Researcher: The target is ribosomal RNA small subunit methyltransferase G, with this sequence: MFLLTDALQDLGLSLSTQQIDQLLAYTDLIQRWGAVYNLTAIRDREGILRHHLADSLAVVGPLLRRCADLGIPTQSLLDVGSGAGLPGVVVAIACPEIAVDCVDKVAKKAAFVQQVATELELPRLRSLHSRVEALRGQYAVITSRAFASLADFTGCTGHLLREGGVWMAMKGAMPEQEMAALPATVQVREVDKLPVPGVQRCLVWMERHPEA

The starting design is a 65-residue minibinder: MRRKVTREELEQMRRDLFALQIIFFRMFQRMEELGFTEEELEAFKEADDAFNEKMDALLDELDRE

A model of the two together, with the target as the first chain:
């Protein structure tokens, strides 16, 4: 039996009762609406907690640590192609001081995330129905778990990256060929291996090349 | 030769579709309460899926211009 509190303890995350309730309510919304919106193939509650919420929670520690190391107060995050809002909604719950925009070109998925923001009372979470290429704004962190390649991800979103900002790509196994295919304007800073049970997961941190 | 859709018009179309999907979400939550059958709920879902798929594809095409 999966227990969210055990997963939080294993990840070293200390969340309030309200944040835990919000995560469980989010799980309820995914479970209830998964079939209607084709949000995920995993429809049972334990599967959603284990494979979606825990996976997304695993980015929180590295996200906060990276932003502290860079000396950038993380105020804004863009989650591209978020689908059901993963990891963007989880970050918004766990890190309420971060303004999170979730963008998806599929209207039904964007509408679901907006409804989550309303029902969970997350005023700093916004859902955007847009192609990322047409989006305007500047973000300290841009993340995605939906892009086919790192080159496409950084190429489609470079206009949205704030000066000194970073890309955080969620990947399974180490994406060595994708990293080698990055353009000269993009530099891999670090790869973090995530402690997600039963699967390989990593975060690829990228930034604009400093020309040095 | 058709008139090119302006950026403003395209953005308005996206806002309209987004608003309609939020309304659909709220209505669908209550359709069982309102006496709709499972067959009617499935038919509505299928029609809405087909409509959104076509609209998302159209918006994609227009945005690439």
């Amino acid at each position: 039996m999966f227990l969210l509190t055990d997963a939080l303890q294993d990840l070293g995350l200390s969340l309030s009762t309200q944040q835990i309730d919000q995560l469980l309510a989010y799980t309820d919304l995914i479970q209830r609406w998964g079939a209607v919106y084709n949000l995920t193939a995993i429809r049972d509650r334990e599967g959603i907690l284990r494979h979606h919420l825990a996976d997304s929670l695993a980015v929180v520690g590295p996200l906060l640590r990276r932003c502290a190391d860079l000396g950038i107060p993380t105020q804004s995050l863009l989650d591209v192609g978020s689908g059901a809002g993963l990891p963007g909604v989880v970050v918004a719950i766990a890190c309420p001081e971060i303004a999170v925009d979730c963008v998806d070109k599929v209207a039904k998925k964007a509408a679901f995330v907006q409804q989550v923001a309303t029902e969970l009372e997350l005023p700093r979470l916004r859902s955007l129905h847009s192609r990322v290429e047409a989006l305007r704004g500047q973000y300290a962190v841009i993340t995605s778990r939906a892009f086919a390649s790192l080159a496409d991800f950084t190429g489609c979103t470079g206009h949205l990256l704030r000066e000194g900002g970073v890309w955080m790509a969620m990947k399974g196994a180490m994406p060595e060929q994708e990293m080698a295919a990055l353009p000269a304007t993009v530099q891999v800073r670090e790869v973090d291996k995530l402690p997600v049970p039963g699967v390989q997961r990593c975060l690829v941190w990228m930034e604009r090349h400093p020309e040095a | 030769m058709r008139r090119k859709v302006t950026r403003e018009e395209l953005e308005q179309m996206r806002r309209d579709l987004f608003a309609l999907q939020i309304i659909f979400f709220r209505m669908f939550q209550r359709m069982e309460e309102l006496g709709f059958t499972e067959e009617e709920l499935e038919a509505f879902k299928e029609a809405d899926d087909a409509f959104n798929e076509k609209m998302d594809a159209l918006l994609d095409e227009l945005d690439r211009e």

Where does it sit?

Modeller: Its two helices cover a site that includes the target's helical Trp33, Val36, Tyr37 and Ala107 to Gln115, strand residue His129, and loop residues Lys105 and Arg131. All structures and binding effects here are computed, not measured.

Researcher: Is Asp63 to Ser, in the binder's second helix, a gain-of-affinity substitution?

Modeller: No, predicted affinity is essentially unchanged. Asp63 forms a salt bridge with the target's Arg131, which serine only grazes, so that bridge seems dispensable. The parent sequence stays.

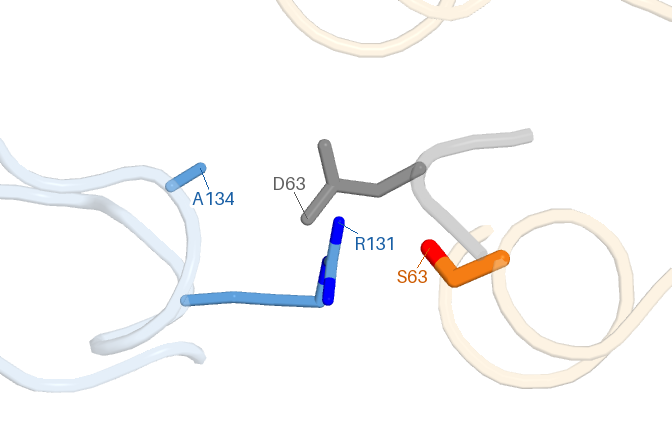
Asp63 to Ser, with the old side chain gray, the new one orange, and target residues Arg131 and Ala134 blue. In every panel, a dashed line is a polar contact in that particular model; the text counts only contacts that most of the models share.

Researcher: Does Asp60 to Ser, a turn earlier, reduce the binder's affinity for the target?

Modeller: No, computed affinity stays about level. Serine gives up a salt bridge to the target's Lys105 and packing against its Arg131, apparently at little cost. Asp60 remains.

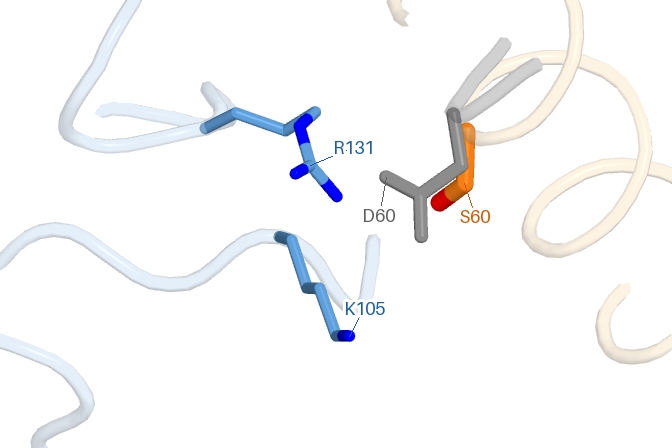
Asp60 to Ser beside target residues Lys105 and Arg131.

Researcher: What do Phe18 to Val and Phe25 to Pro, both in the first helix, do to binding?

Modeller: They greatly weaken predicted binding. Phe18 lies against the target's Ala110, Ala111, Gln114 and His129, and Phe25 against its Trp33, Tyr37, Phe112 and Gln115. The mutant cannot be placed reliably and is dropped. Proline may disrupt the helix, though this pair alone cannot assign blame.

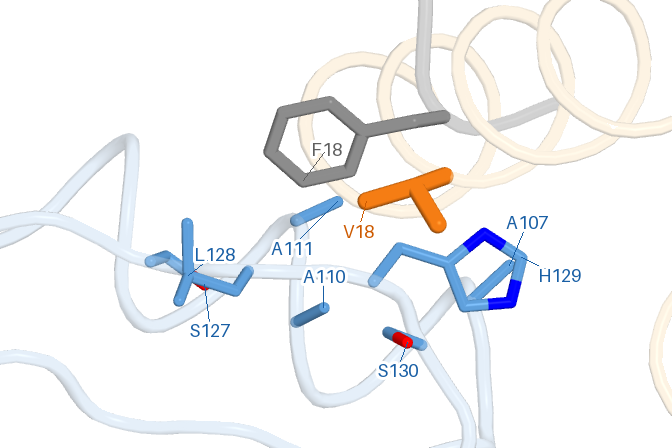
Phe18 to Val, overlaid on the parent's pose, near target residues Ala110, Ala111 and His129.

Researcher: Is Asp56 to Phe, in the second helix, a gain-of-affinity substitution?

Modeller: No, modelled affinity is about the same. Aspartate's hydrogen bond to the backbone of target Ala107 gives way to ring packing against Ala107 and His129, while the binder's Leu17 loses both those partners. Gains and losses may cancel, and the parent sequence stays.

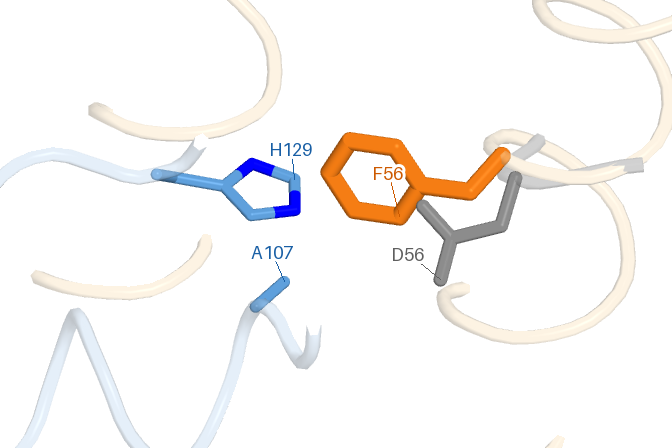
Asp56 to Phe, with the old binder overlaid on the new pose, beside target residues Ala107 and His129.

Researcher: Do Gln21 to Asn and Phe28 to Asn, in the first helix, reduce affinity?

Modeller: No, they raise predicted affinity greatly, and this mutant becomes the parent sequence. The shorter amide at 21 still meets the target's Ala107 and Lys108. Asn28 keeps the ring's contact with target Trp33 but loses Val36, and the binder's Ile22 reaches target Gln115. Smaller side chains may let the helix settle better, but neither mutation can be credited alone.

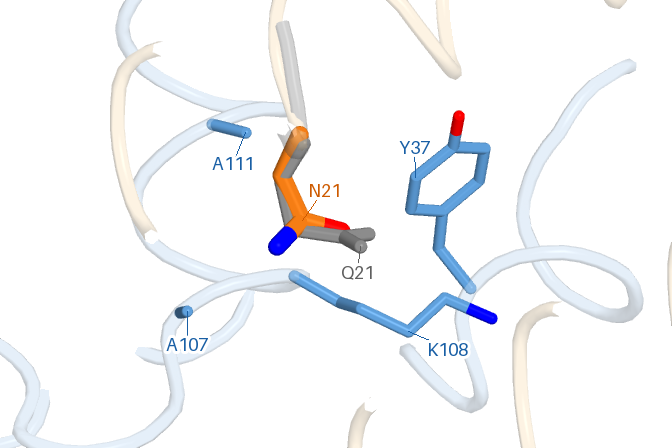
Gln21 to Asn among target residues Tyr37, Ala107, Lys108 and Ala111.

Researcher: What do Phe24 to Val and Asp49 to Tyr, one in each helix, do to binding?

Modeller: They are predicted to weaken it sharply, so neither is kept. Position 24 hardly reaches the target either way. Tyr49 contacts the target's Tyr37 and hydrogen-bonds to its Asn38, but aspartate's salt bridge to Lys108 is gone. Replacing a charge with bulk there may be costly, though valine, a poor helix former, could contribute.

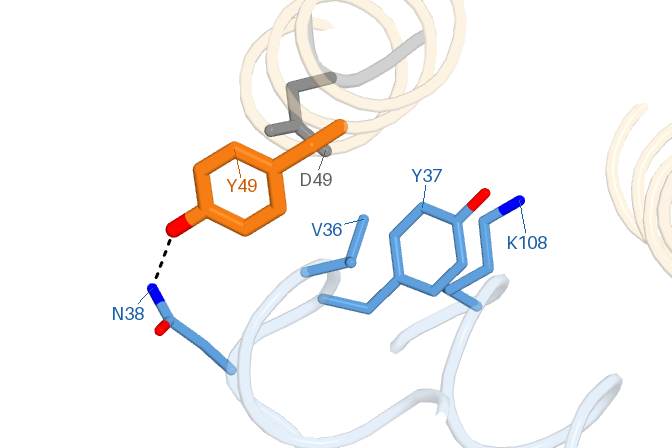
Asp49 to Tyr near target residues Tyr37, Asn38 and Lys108.

Researcher: Is Asp48 to Ser, in the second helix, a gain-of-affinity substitution?

Modeller: No, it reduces computed affinity. Asp48 pairs with the target's Lys108, whereas the short, neutral serine makes no lasting contact. The binder's Asn52 also loses that lysine. This suggests the negative charge matters, and Asp48 stays.

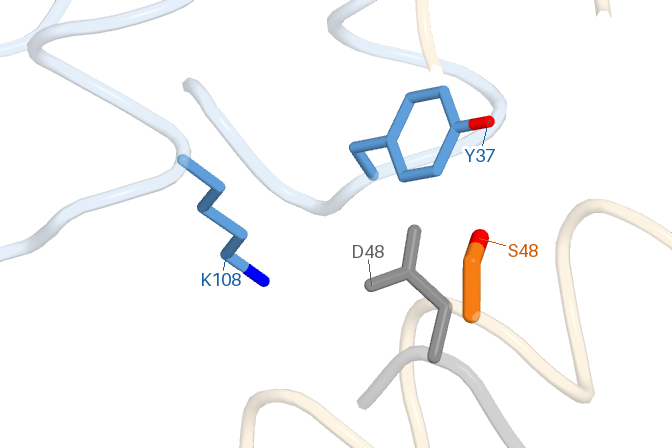
Asp48 to Ser beside target residues Tyr37 and Lys108.

Researcher: Does Asn21 to Tyr reduce the binder's affinity?

Modeller: Yes, predicted affinity falls steeply, so Asn21 stays. Tyrosine still touches the target's Ala107 and Lys108, but the binder's Arg14 and Leu17 lose contacts with target His129, and its Asn28 leaves target Trp33. The large ring probably shifts the first helix.

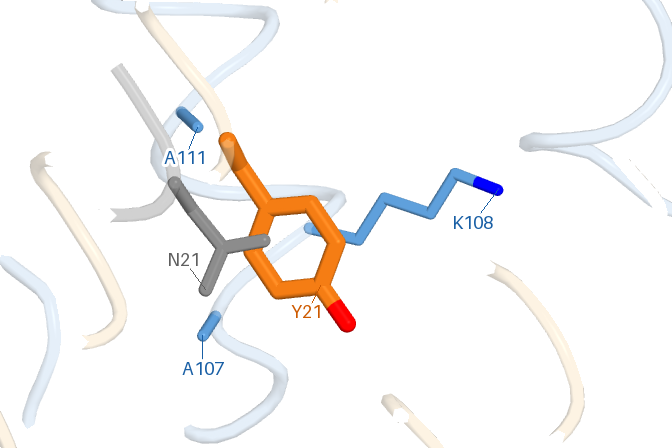
Asn21 to Tyr beside target residues Ala107, Lys108 and Ala111.

Researcher: What do Leu59 to Asn and Asp63 to Trp, late in the second helix, do to binding?

Modeller: They weaken modelled binding and are dropped. Asn59 loses leucine's faint contact with the target's His129. Trp63 rests against its Arg131 and Ala134 without the salt bridge. Since serine shed that bridge harmlessly, tryptophan's bulk or the loss of helix-favoring leucine seems a likelier cause.

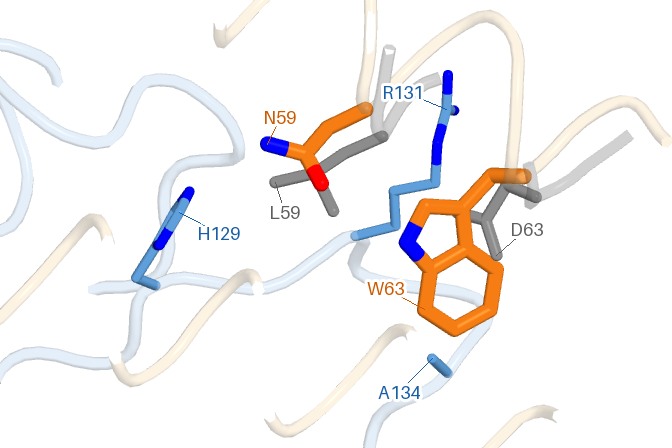
Leu59 to Asn and Asp63 to Trp near target residues His129, Arg131 and Ala134.

Researcher: Is Phe18 to Val, by itself, a gain-of-affinity substitution?

Modeller: Yes, predicted affinity improves, giving a new parent sequence. Valine keeps the ring's target partners, Ala110, Ala111, Gln114 and His129, so a compact hydrophobic group seems to suit this patch. The binder's Arg14 also gains contact with target Ser130. That points to proline as the problem in the earlier pair, although the parent differed.

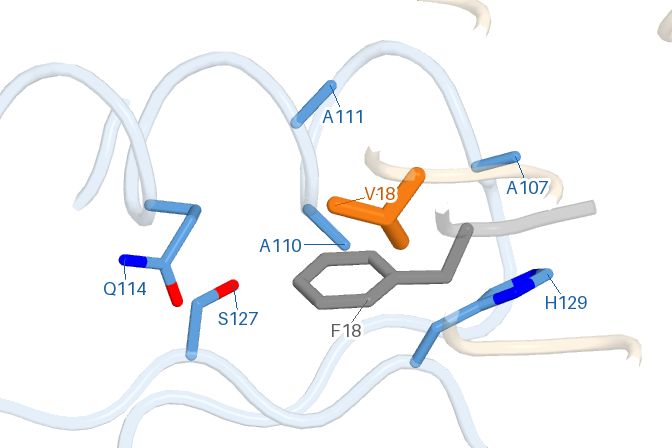
Phe18 to Val among target residues Ala110, Ala111, Gln114 and His129.

Researcher: Does Arg7 to Gln, early in the first helix, reduce affinity?

Modeller: No, it leaves computed affinity about as is. Arg7 lies against the target's Arg136, another positive charge, while glutamine just brushes it. Any relief of repulsion may be offset by lost packing. Arg7 remains.

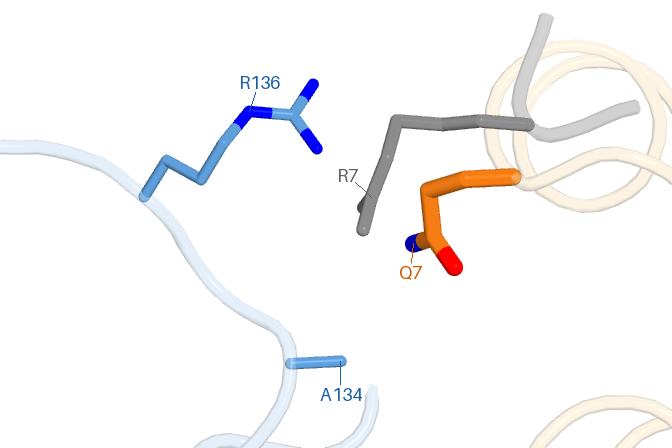
Arg7 to Gln near target residues Ala134 and Arg136.

Researcher: What do Arg14 to Thr and Phe25 to Ile, in the same helix, do to binding?

Modeller: They severely weaken predicted binding and are dropped. In the parent sequence, Arg14 hydrogen-bonds to the target's His129, and Phe25 covers its Arg32, Trp33 and Val36. The mutant has no dependable modelled placement, so either loss, or both, could be responsible.

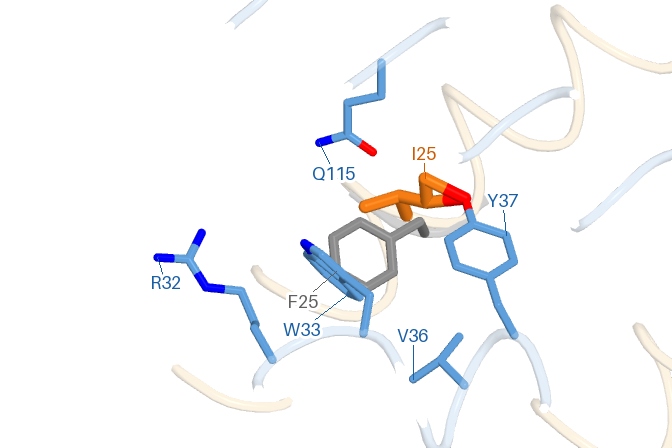
Phe25 to Ile beside target residues Arg32, Trp33, Val36 and Tyr37.

Researcher: Is Asp60 to Leu a gain-of-affinity substitution?

Modeller: No, it lowers expected affinity, so Asp60 stays. Both side chains touch the target's Arg131, though the binder's Arg64 loses its contact there. Since serine was tolerated earlier, the trouble may be a greasy group in charged surroundings more than the missing acid.

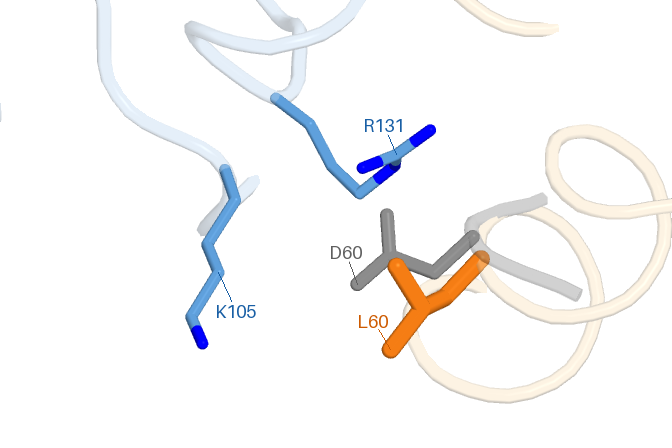
Asp60 to Leu beside target residues Lys105 and Arg131.

Researcher: Do Phe24 to Gly and Asp56 to Glu reduce affinity?

Modeller: No, they raise predicted affinity, and both enter the parent sequence. Position 24 still only skims the target's Tyr37. Glu56 keeps aspartate's hydrogen bonds to target His129 and the Ala107 backbone, with less packing. The binder's Asn21 and Phe25 gain hydrogen bonds to target Lys108 and Tyr37 respectively, while its Asp49 loses the Lys108 bridge. Less bulk or longer reach may reseat the helices, but the effects cannot be separated.

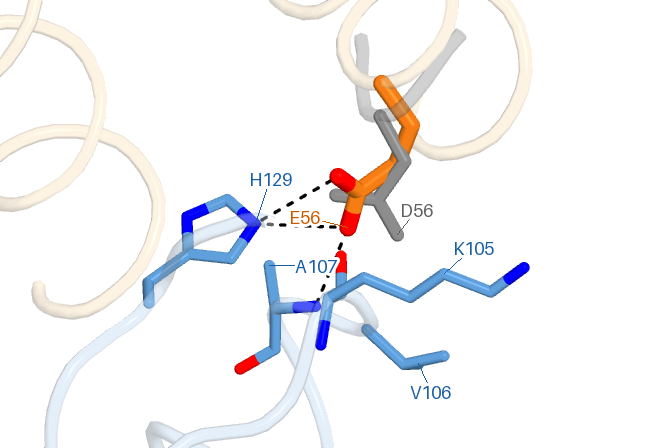
Asp56 to Glu near target residues Val106, Ala107 and His129.

Researcher: What does Ile22 to Gln, in the first helix, do to binding?

Modeller: It weakens modelled binding, so Ile22 stays. Both residues meet the target's Ala111 and Gln114, but a polar amide probably suits alanine's methyl group less well. The binder's Phe25 also loses target Val36.

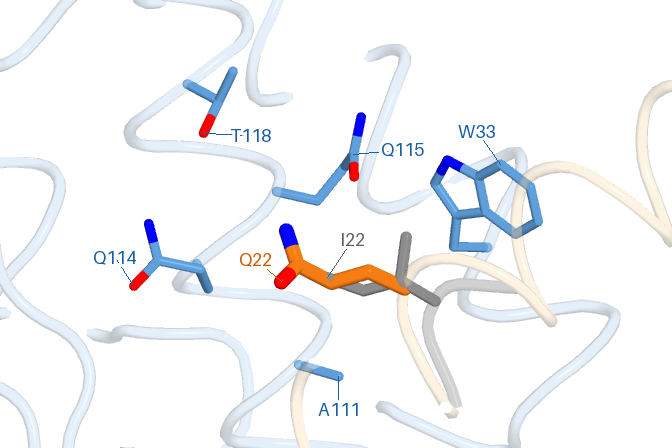
Ile22 to Gln near target residues Ala111, Gln114 and Gln115.

Researcher: Is Asn28 to Leu with Glu32 to Asp, further along that helix, a gain-of-affinity pair?

Modeller: No, it reduces predicted affinity and is dropped. Leucine touches the target's Val36 as asparagine does, and Asp32 loses only a marginal contact with it. The contacts don't explain the decline.

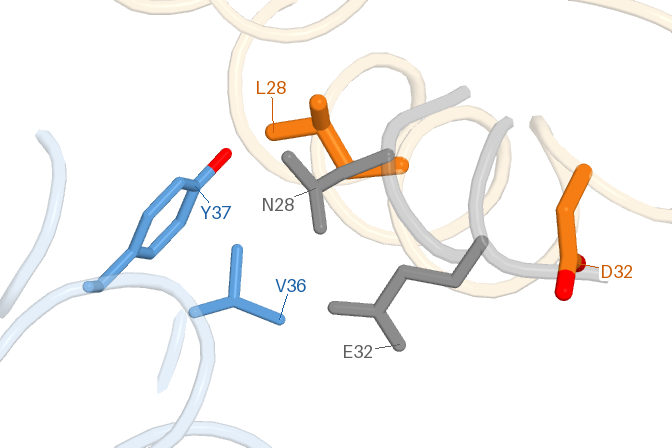
Asn28 to Leu and Glu32 to Asp beside target residues Val36 and Tyr37.

Researcher: Which design comes out best?

Modeller: The one carrying Phe18 to Val, Gln21 to Asn, Phe24 to Gly, Phe28 to Asn and Asp56 to Glu, predicted to bind far better than the start: MRRKVTREELEQMRRDLVALNIIGFRMNQRMEELGFTEEELEAFKEADDAFNEKMEALLDELDRE

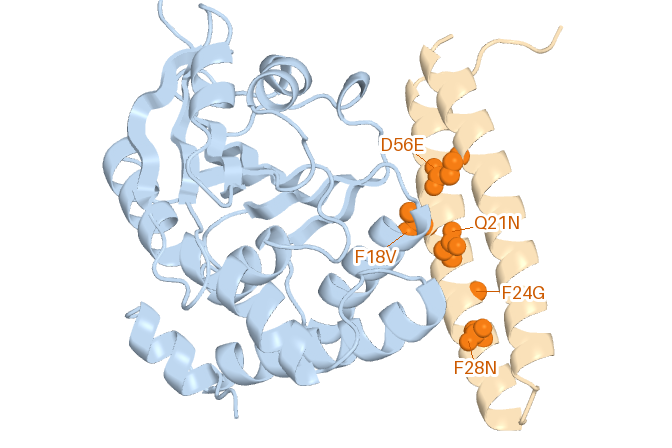
The final complex, with the target pale blue, the binder pale orange, and side chains that differ from the start as orange spheres.

Researcher: What does this target want from a binder?

Modeller: On the binder's first helix, the predictions favor compact hydrophobic residues, Val18 and Ile22, against the target's Ala111 and Gln114. They also favor small amides at 21 and 28, aromatic Phe25 beside target Trp33, and Arg14 at target His129, though that evidence comes mostly from paired mutations.

On the second helix, they favor Asp48 facing target Lys108, and Glu56, introduced alongside Gly24, hydrogen-bonding to target Ala107 and His129. Binder positions 7, 60 and 63 tolerate the neutral polar replacements tried.

They disfavor a large ring at 21, a polar residue at 22, losing the acid at 48, leucine at 60 and, less certainly, replacing Phe25 or putting tyrosine at 49.